Client: The target is the bacterial crossover junction endodeoxyribonuclease RuvC: MKALGVDPGSVVTGYGVVEGAGQKLTHVTSGFLKVGNRPSFPERLGAIYQGLSKIIREYTPEVMAIESLFFSKNVKSAILLGHARGVAILAGVNAGLEVYEYSPLEIKQSVVGYGRADKGQVQEMIRILLSLRETPESNMADALAVAVCHLNTAGSIARIERKESGYRL

The starting nanobody, numbered sequentially along its chain, is: QVQLVETGGGLVQPGGSLRLSCTASGFTFSLNFMTWYRQAPGKQRELVAVIQTDPSVANYTDSVRGRFTISRDNTKNMVYLQMNSLKPEDTAVYYCNVWGSGSWGQGTQVTVSS

The predicted pose of the binder on its target:
């Protein structure tokens, strides 16, 4: 199964495609869409949509995994993130992907083995699991982490107790 | 219930070698990735190595690459860590873990001191 992980953001949106087949995790691609320099917010949303649609066409993932919105102390930031997230989900839906969401806690538990892991621990595990030469950029690491979380939860690579986590949108 | 028992720790001089073992039970061992972590006093646990269900697929943190070797025996439900060229910085409690599991054993102490 190929999973597209997305870390949505109105300035930078991270993406990662990971394949889990049999006994192996394989990095397919990762990067980010730097859209913050666009003249308007609607144009940023358009750039997110077009960028993710291009990645889906090129790499043909079967599912999209995205981090759930859990907390924001800043209402304006939460609204902007919600718009970017909605556009990312729409790109997946329009391409025929099933879309799953995972909490930050579920992602950390799945990737590192405990929910209180810090970002550096998640990034290092992602680097090691996917045989990356360098620690990936934060947005890419988060996108790869949610993709790996989905592959683990869907039972594509691991067979310990199946979590009841992961929410089909 | 996942149970993990680490053995093989001890006191060794710099440049020495140790082989750690982990006996695993309570899950289908051959279908799970296995990891080694370590924790020095006053520090967070840190990843050392991961081995996938295919025993030929193993990866290491930079600080141990080339010195440590993770391996597994699916017939005995065992995971191993061969530690060569040990340094004082390798002093820690070592834990094995099932990747993505929240279950931890007691660990085994490794002390590298002259």
């Amino acid at each position: 199964m190929k999973a597209l992980g997305v870390d949505p953001g109105s300035v930078v949106t991270g993406y990662g495609v990971v394949e889990g087949a049999g006994q192996k995790l394989t990095h397919v691609t990762s990067g980010f869409l730097k859209v913050g320099n666009r003249p308007s917010f609607p144009e940023r949303l358009g750039a997110i949509y077009q960028g993710l649609s291009k990645i889906i066409r090129e790499y043909t993932p079967e599912v999209m995994a995205i981090e759930s919105l859990f907390f924001s102390k800043n209402v304006k930031s939460a609204i902007l993130l919600g718009h970017a997230r909605g556009v990312a989900i729409l790109a997946g839906v329009n391409a025929g992907l099933e879309v799953y969401e995972y909490s930050p806690l579920e992602i950390k538990q799945s990737v590192v083995g405990y929910g209180r892991a810090d970002k550096g621990q998640v990034q290092e595990m992602i680097r090691i699991l996917l045989s990356l030469r360098e620690t990936p950029e934060s947005n890419m690491a988060d996108a790869l982490a949610v993709a790996v979380c989905h592959l683990n939860t869907a039972g594509s690579i691991a067979r310990i107790e199946r979590k009841e986590s992961g929410y089909r949108l | 219930q996942v149970q993990l028992v680490e053995t093989g720790g001890g006191l060794v001089q710099p440049g020495g070698s140790l082989r750690l073992s982990c006996t695993a039970s309570g899950f289908t061992f051959s279908l799970n990735f296995m990891t080694w972590y370590r924790q020095a006093p006053g520090k967070q646990r840190e990843l050392v190595a991961v081995i996938q269900t295919d025993p030929s697929v193993a990866n290491y943190t930079d600080s141990v690459r080339g010195r440590f070797t993770i391996s597994r025996d699916n017939t005995k439900n065992m995971v191993y860590l061969q530690m060569n060229s040990l340094k004082p910085e390798d002093t820690a409690v070592y834990y094995c873990n099932v990747w993505g599991s929240g279950s931890w054993g007691q660990g085994t102490q490794v002390t590298v001191s002259s």

Consultant: Every structure and effect discussed here comes from computer modelling, not measurement.

Client: What does Leu31→Pro/Gly100→Ser do to the binder?

Consultant: Leu31 in CDR1 rests against target Arg159, while Gly100 in CDR3 grazes Gln109, Ser110, Gly113 and Asn152. Predicted affinity increases greatly, making this mutant the baseline. Pro31 makes little contact, but Ser100 hydrogen-bonds to the target's Ser110 backbone, Asn152 and Arg162. Its small hydroxyl probably suits this polar spot, though the swaps aren't separated.

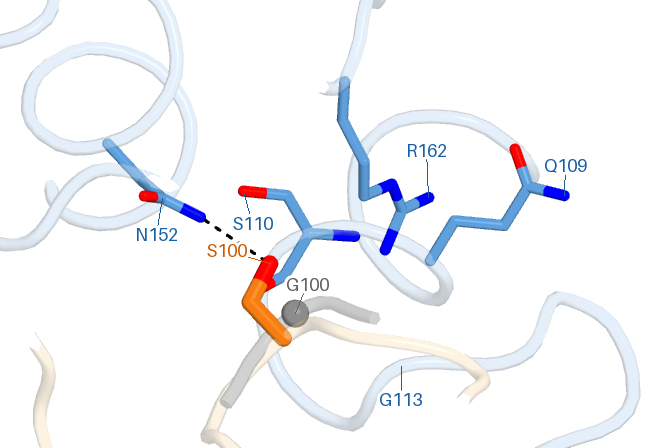
Gly100→Ser, old residue gray and new orange, with target Ser110, Asn152 and Arg162 in blue. In every panel, a dashed line is a polar contact in that particular model; some don't hold up in repeat predictions, and the text doesn't count them.

Client: And Asn32→Tyr/Gln52→Arg?

Consultant: Asn32 brushes target residues 158–160. Gln52 in CDR2 lies against target Lys24 and hydrogen-bonds to the Leu25 and Leu129 backbones. The pair is expected to hurt badly, and no reliable complex emerges. Either larger side chain might crowd the site.

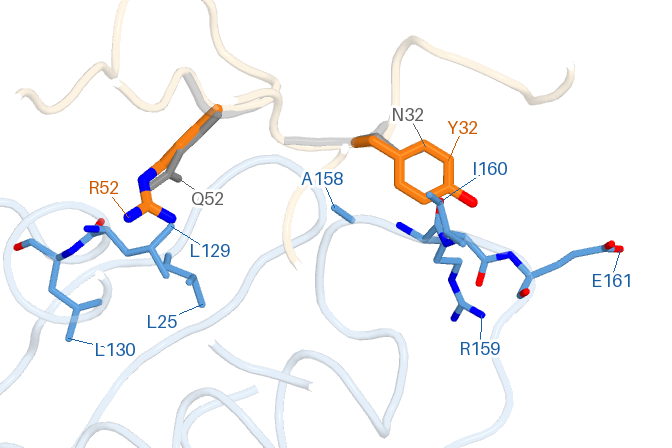
Asn32→Tyr/Gln52→Arg overlaid on the baseline pose, near target Leu25, Leu129 and Arg159.

Client: What about Phe33→Ile/Asn59→Val?

Consultant: Phe33 in CDR1 nestles among target Lys24, Leu25, Leu129 and Ile157; Asn59 in CDR2 hydrogen-bonds to Ile128 and Ser131. The mutant is predicted to bind far more weakly. Ile33 only skims the target, and Val59 keeps just the Ile128 packing. Isoleucine probably cannot fill the ring's space.

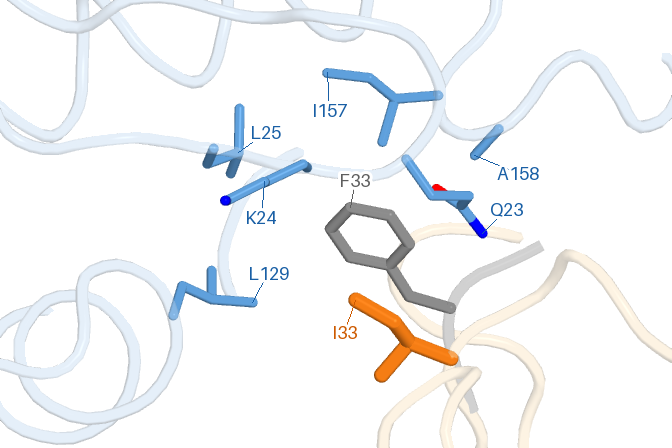
Phe33→Ile beside target Lys24, Leu25, Leu129 and Ile157.

Client: How does Pro31→Ser/Ser100→Gly fare?

Consultant: Pro31 lightly touches target Ala158 and Arg159, and Ser100 holds the hydrogen bonds I described. Predicted affinity decreases. Ser31 touches what proline did, whereas Gly100 loses those bonds, which points to position 100 without proving it.

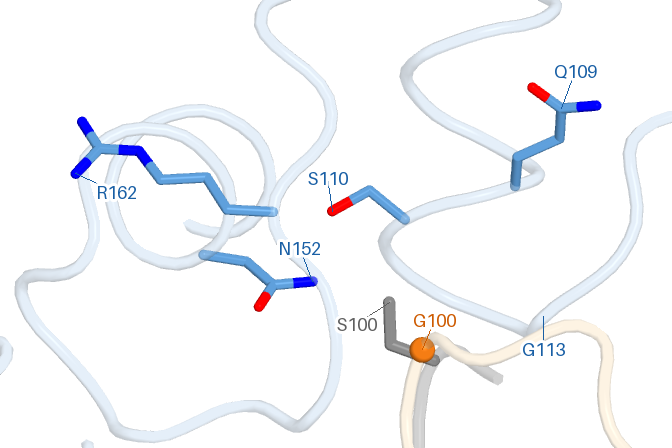
Ser100→Gly near target Ser110, Asn152 and Arg162.

Client: Next is Trp99→Phe/Ser100→Asn.

Consultant: Beside Ser100, Trp99 contacts target Met125, Leu129, Val148, Asn152 and Ile157 and hydrogen-bonds to the Val111 backbone. The mutant is predicted to be strongly deleterious. Phe99 reaches fewer residues, and Asn100 merely leans on Ser110. Phenylalanine lacks tryptophan's breadth and ring NH, and both positions lose their hydrogen bonds, so both probably contribute.

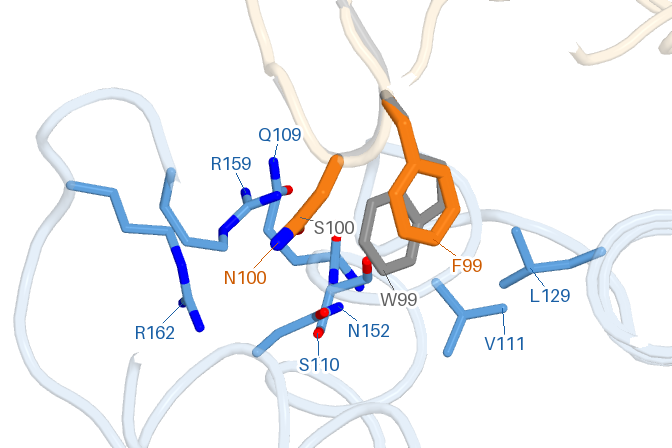
Trp99→Phe/Ser100→Asn with target Ser110, Val111, Leu129 and Asn152.

Client: What happens with Asp54→Ile/Ser101→Leu?

Consultant: Asp54 in CDR2 pairs backbone to backbone with target Gln23; Ser101 in CDR3 skims Gly113, Ile160 and Arg162. These swaps are expected to hurt considerably. Ile54 loses contact, binder residues 52 and 53 lose hydrogen bonds, and Leu101 adds little. Branched isoleucine may distort the CDR2 turn.

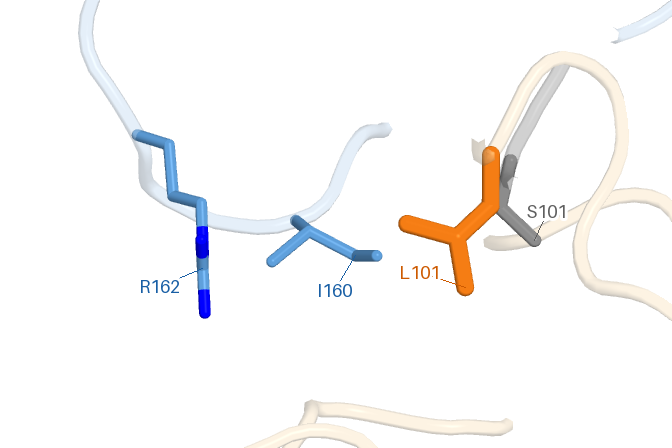
Ser101→Leu near target Ile160 and Arg162.

Client: And Asp54→Gln/Ser100→Thr?

Consultant: Asp54 bonds to target Gln23, and Ser100 to Ser110, Asn152 and Arg162. Predicted affinity decreases sharply. Gln54 also loses contact, so aspartate itself may shape the turn. Thr100 retains a hydroxyl but none of the bonds, perhaps because its methyl group gets in the way.

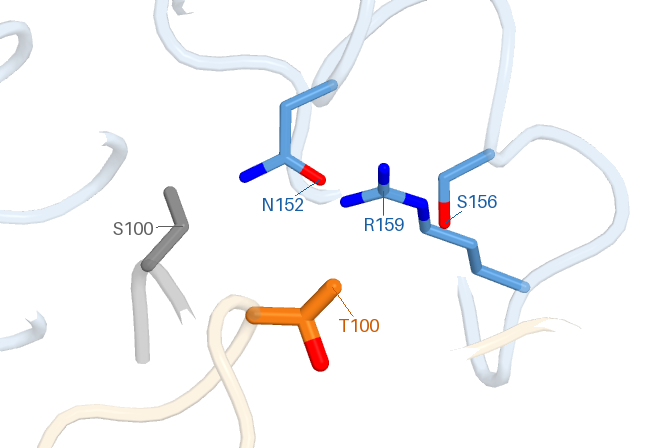
Ser100→Thr, with the baseline overlaid on the mutant's pose, near target Asn152 and Arg159.

Client: What about Phe33→His/Thr53→His?

Consultant: Phe33 covers the patch around target Leu25 and Leu129, while Thr53 in CDR2 sits against Gln23, their backbones bonded. The mutant is predicted to be highly deleterious, with no trustworthy binding arrangement. Histidine may be too polar at 33 or too bulky at 53.

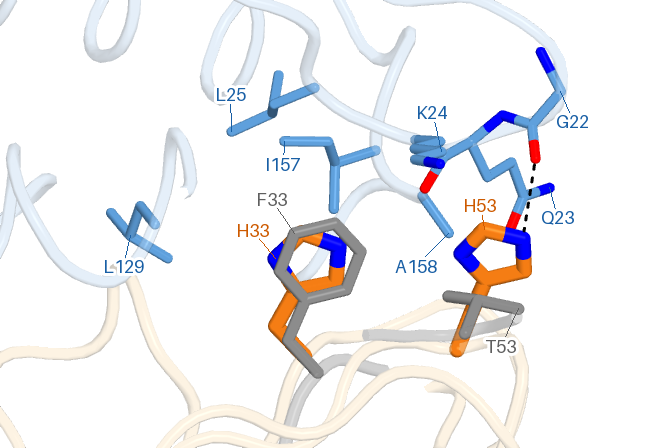
Phe33→His/Thr53→His near target Gln23, Leu25 and Leu129.

Client: And Phe33→Arg/Gly102→Lys?

Consultant: Phe33 occupies that same hydrophobic patch, and Gly102 in CDR3 just reaches target Gly113. This mutant is predicted to bind more weakly. The nanobody shifts, Arg33 bonds to the target's Val111 and Val112 backbones, and Lys102 finds no lasting partner. The new bonds apparently don't repay the lost packing.

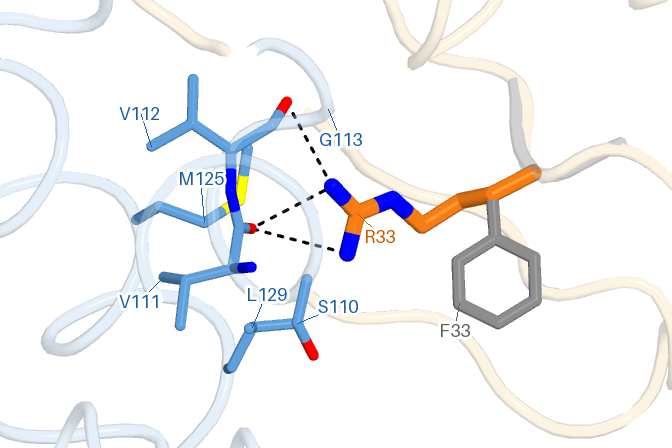
Phe33→Arg, with the baseline overlaid on the mutant's pose, near target Val111, Val112 and Met125.

Client: How about Pro31→Leu/Asn59→Trp?

Consultant: Pro31 brushes target Ala158 and Arg159; Asn59 lies against Ile128 and Ser131. The pair is expected to hurt greatly, and the model cannot place the binder reliably. The starting design accommodates Leu31, so tryptophan's bulk is the likelier cause.

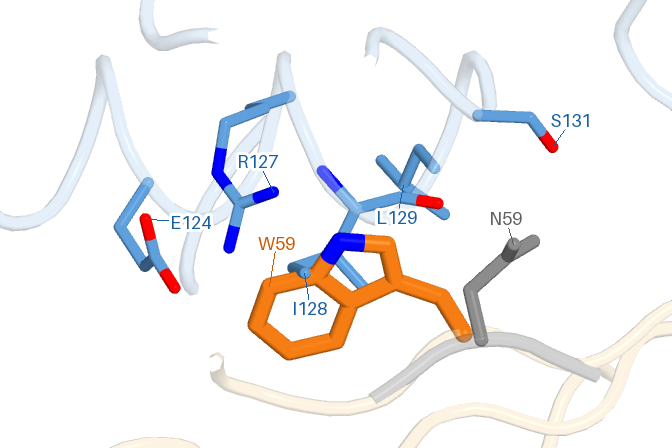
Asn59→Trp overlaid on the baseline pose, near target Ile128 and Ser131.

Client: What does Ser101→Thr/Gly102→Leu do?

Consultant: Both old residues graze target Gly113, with Ser101 also near Ile160 and Arg162. The mutant is predicted to be beneficial and becomes the baseline. Thr101 still makes little contact, but Leu102 settles against target Gly113 and Tyr114, and binder Val57 now meets target Lys24. Leucine plausibly supplies nonpolar surface that glycine lacks.

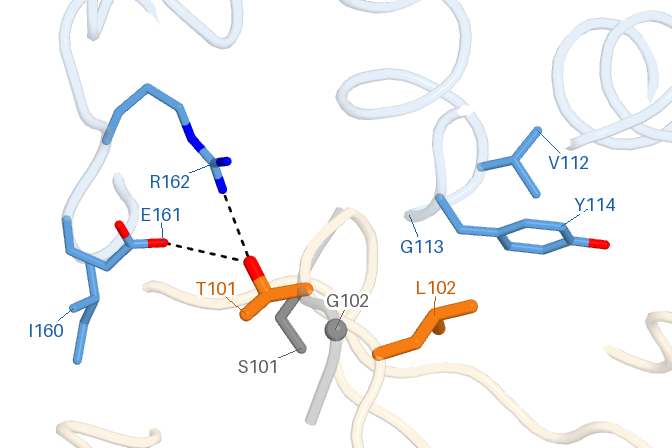
Ser101→Thr/Gly102→Leu beside target Gly113, Tyr114 and Arg162.

Client: And Ser100→Thr/Thr101→Tyr?

Consultant: Ser100 bonds to target Ser110 and Asn152, while Thr101 skims Gly113 and Arg162. Predicted affinity decreases. Tyr101 gains packing against Ile160, but Thr100 again forfeits the hydrogen bonds, suggesting that they depend on serine's compact shape.

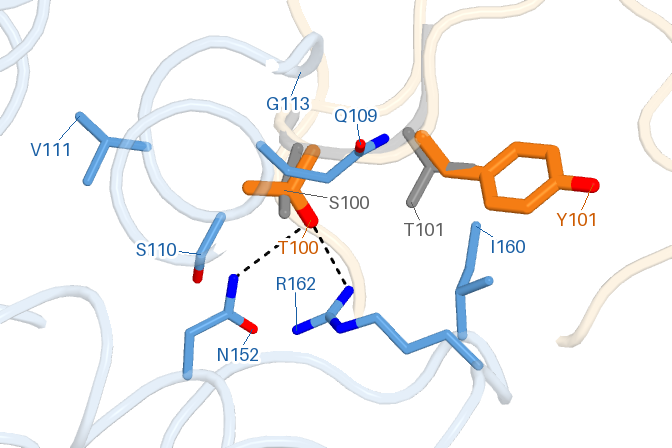
Ser100→Thr/Thr101→Tyr near target Ser110, Asn152 and Ile160.

Client: What about Thr28→Arg/Val57→Ala?

Consultant: Thr28 in CDR1 has no regular partner, and Val57 in CDR2 rests on target Lys24. The mutant is predicted to bind much more weakly. Neither new residue holds a contact, and binder Leu102 slips off target Gly113. Shortening Val57 may matter, but the contacts don't explain so large a change.

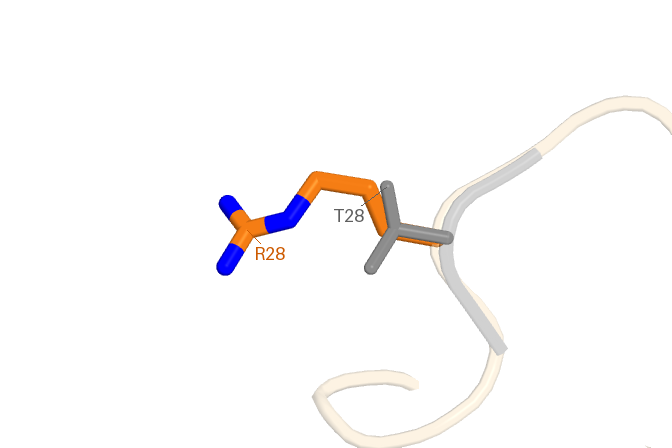
Thr28→Arg, with the baseline overlaid on the mutant's pose and no target residue close enough to draw.

Client: And Thr28→Arg/Thr101→Pro?

Consultant: Thr28 stands clear of the target, and Thr101 lightly touches its Gly113 and Arg162. The pair is predicted to be severely deleterious, leaving no dependable complex. Proline could bend CDR3 beside Trp99 and Ser100, although Arg28, shared with the previous mutant, may also be responsible.

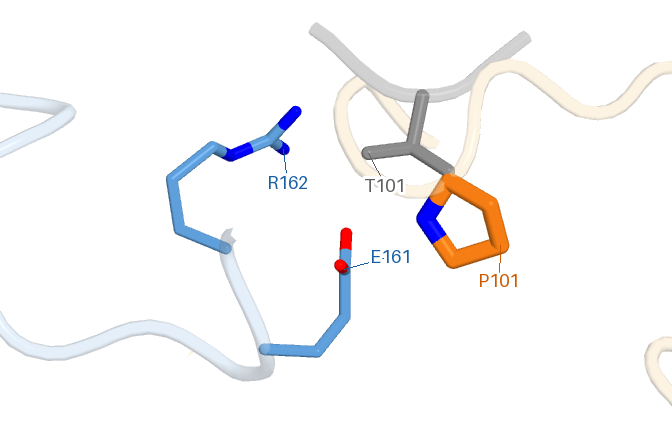
Thr101→Pro overlaid on the baseline pose, near target Glu161 and Arg162.

Client: How does Pro31→Val/Asp54→Tyr fare?

Consultant: Pro31 now sits against target Ala158, and Asp54 both touches Gln23 and bonds to its backbone. Predicted affinity decreases steeply, and the binder's placement is uncertain. That fits the other replacements of Asp54, though losing proline's rigidity could contribute.

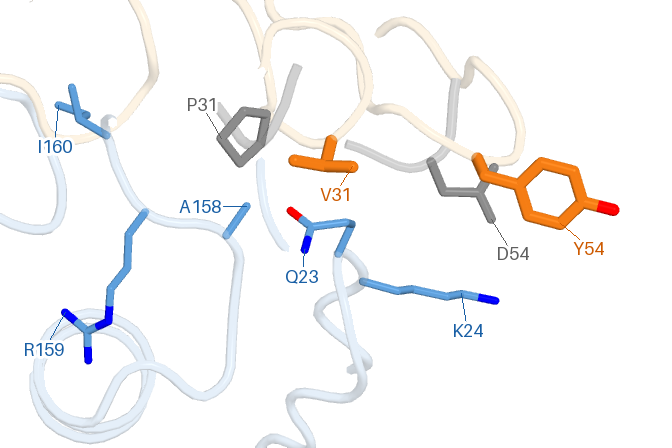
Pro31→Val/Asp54→Tyr near target Gln23 and Ala158.

Client: What about Thr53→Ala/Asn59→Gly?

Consultant: Thr53 lies against target Gln23 with a backbone bond, and Asn59 hydrogen-bonds to Ile128 and Ser131. The mutant is predicted to bind more tightly and becomes the baseline. Ala53 keeps the Gln23 contacts, which evidently don't need threonine, while Gly59 only grazes Ile128. The contacts don't explain the gain; smaller residues may let CDR2 seat more easily.

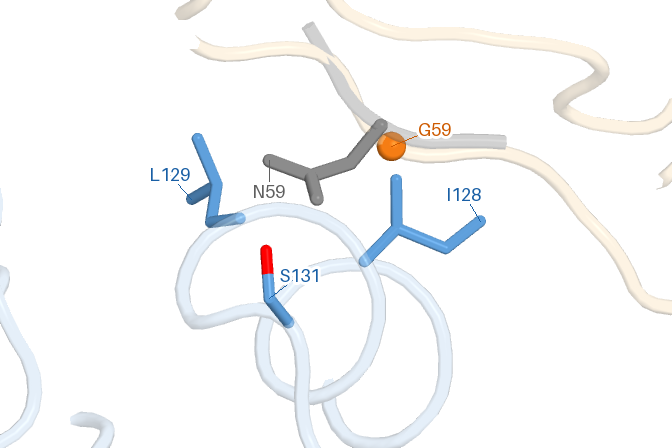
Asn59→Gly beside target Ile128, Leu129 and Ser131.

Client: Which design is best overall?

Consultant: That one, carrying Leu31→Pro/Thr53→Ala/Asn59→Gly/Gly100→Ser/Ser101→Thr/Gly102→Leu. It has a confidently modelled interface and is predicted to bind far more tightly than the start. Its sequence is: QVQLVETGGGLVQPGGSLRLSCTASGFTFSPNFMTWYRQAPGKQRELVAVIQADPSVAGYTDSVRGRFTISRDNTKNMVYLQMNSLKPEDTAVYYCNVWSTLSWGQGTQVTVSS

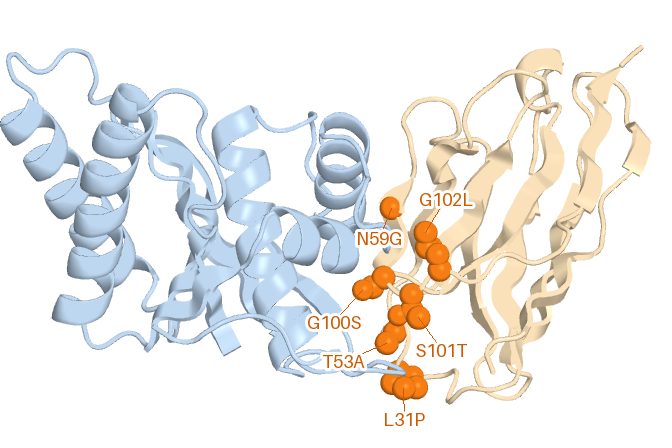
The final complex, with the target pale blue, the binder pale orange and side chains changed from the start as orange spheres.

Client: So what does this target want from a binder?

Consultant: The predictions favor an aromatic core, with binder Phe33 and Trp99 covering the hydrophobic surface around target Leu25, Met125, Leu129 and Ile157. In CDR3, they favor serine at 100 to bond with target Ser110 and Asn152, and threonine and leucine at 101 and 102, the leucine lying against Gly113. In CDR2, they favor keeping Gln52, Asp54 and Val57 along target residues 23–25, with small residues at 53 and 59. Proline suits CDR1 position 31.

They argue against smaller or more polar replacements for the aromatics, replacing Ser100 or Asp54, bulk at 53 or 59, arginine at 28 and proline at 101. Because the swaps all come in pairs, each single-position preference remains an inference.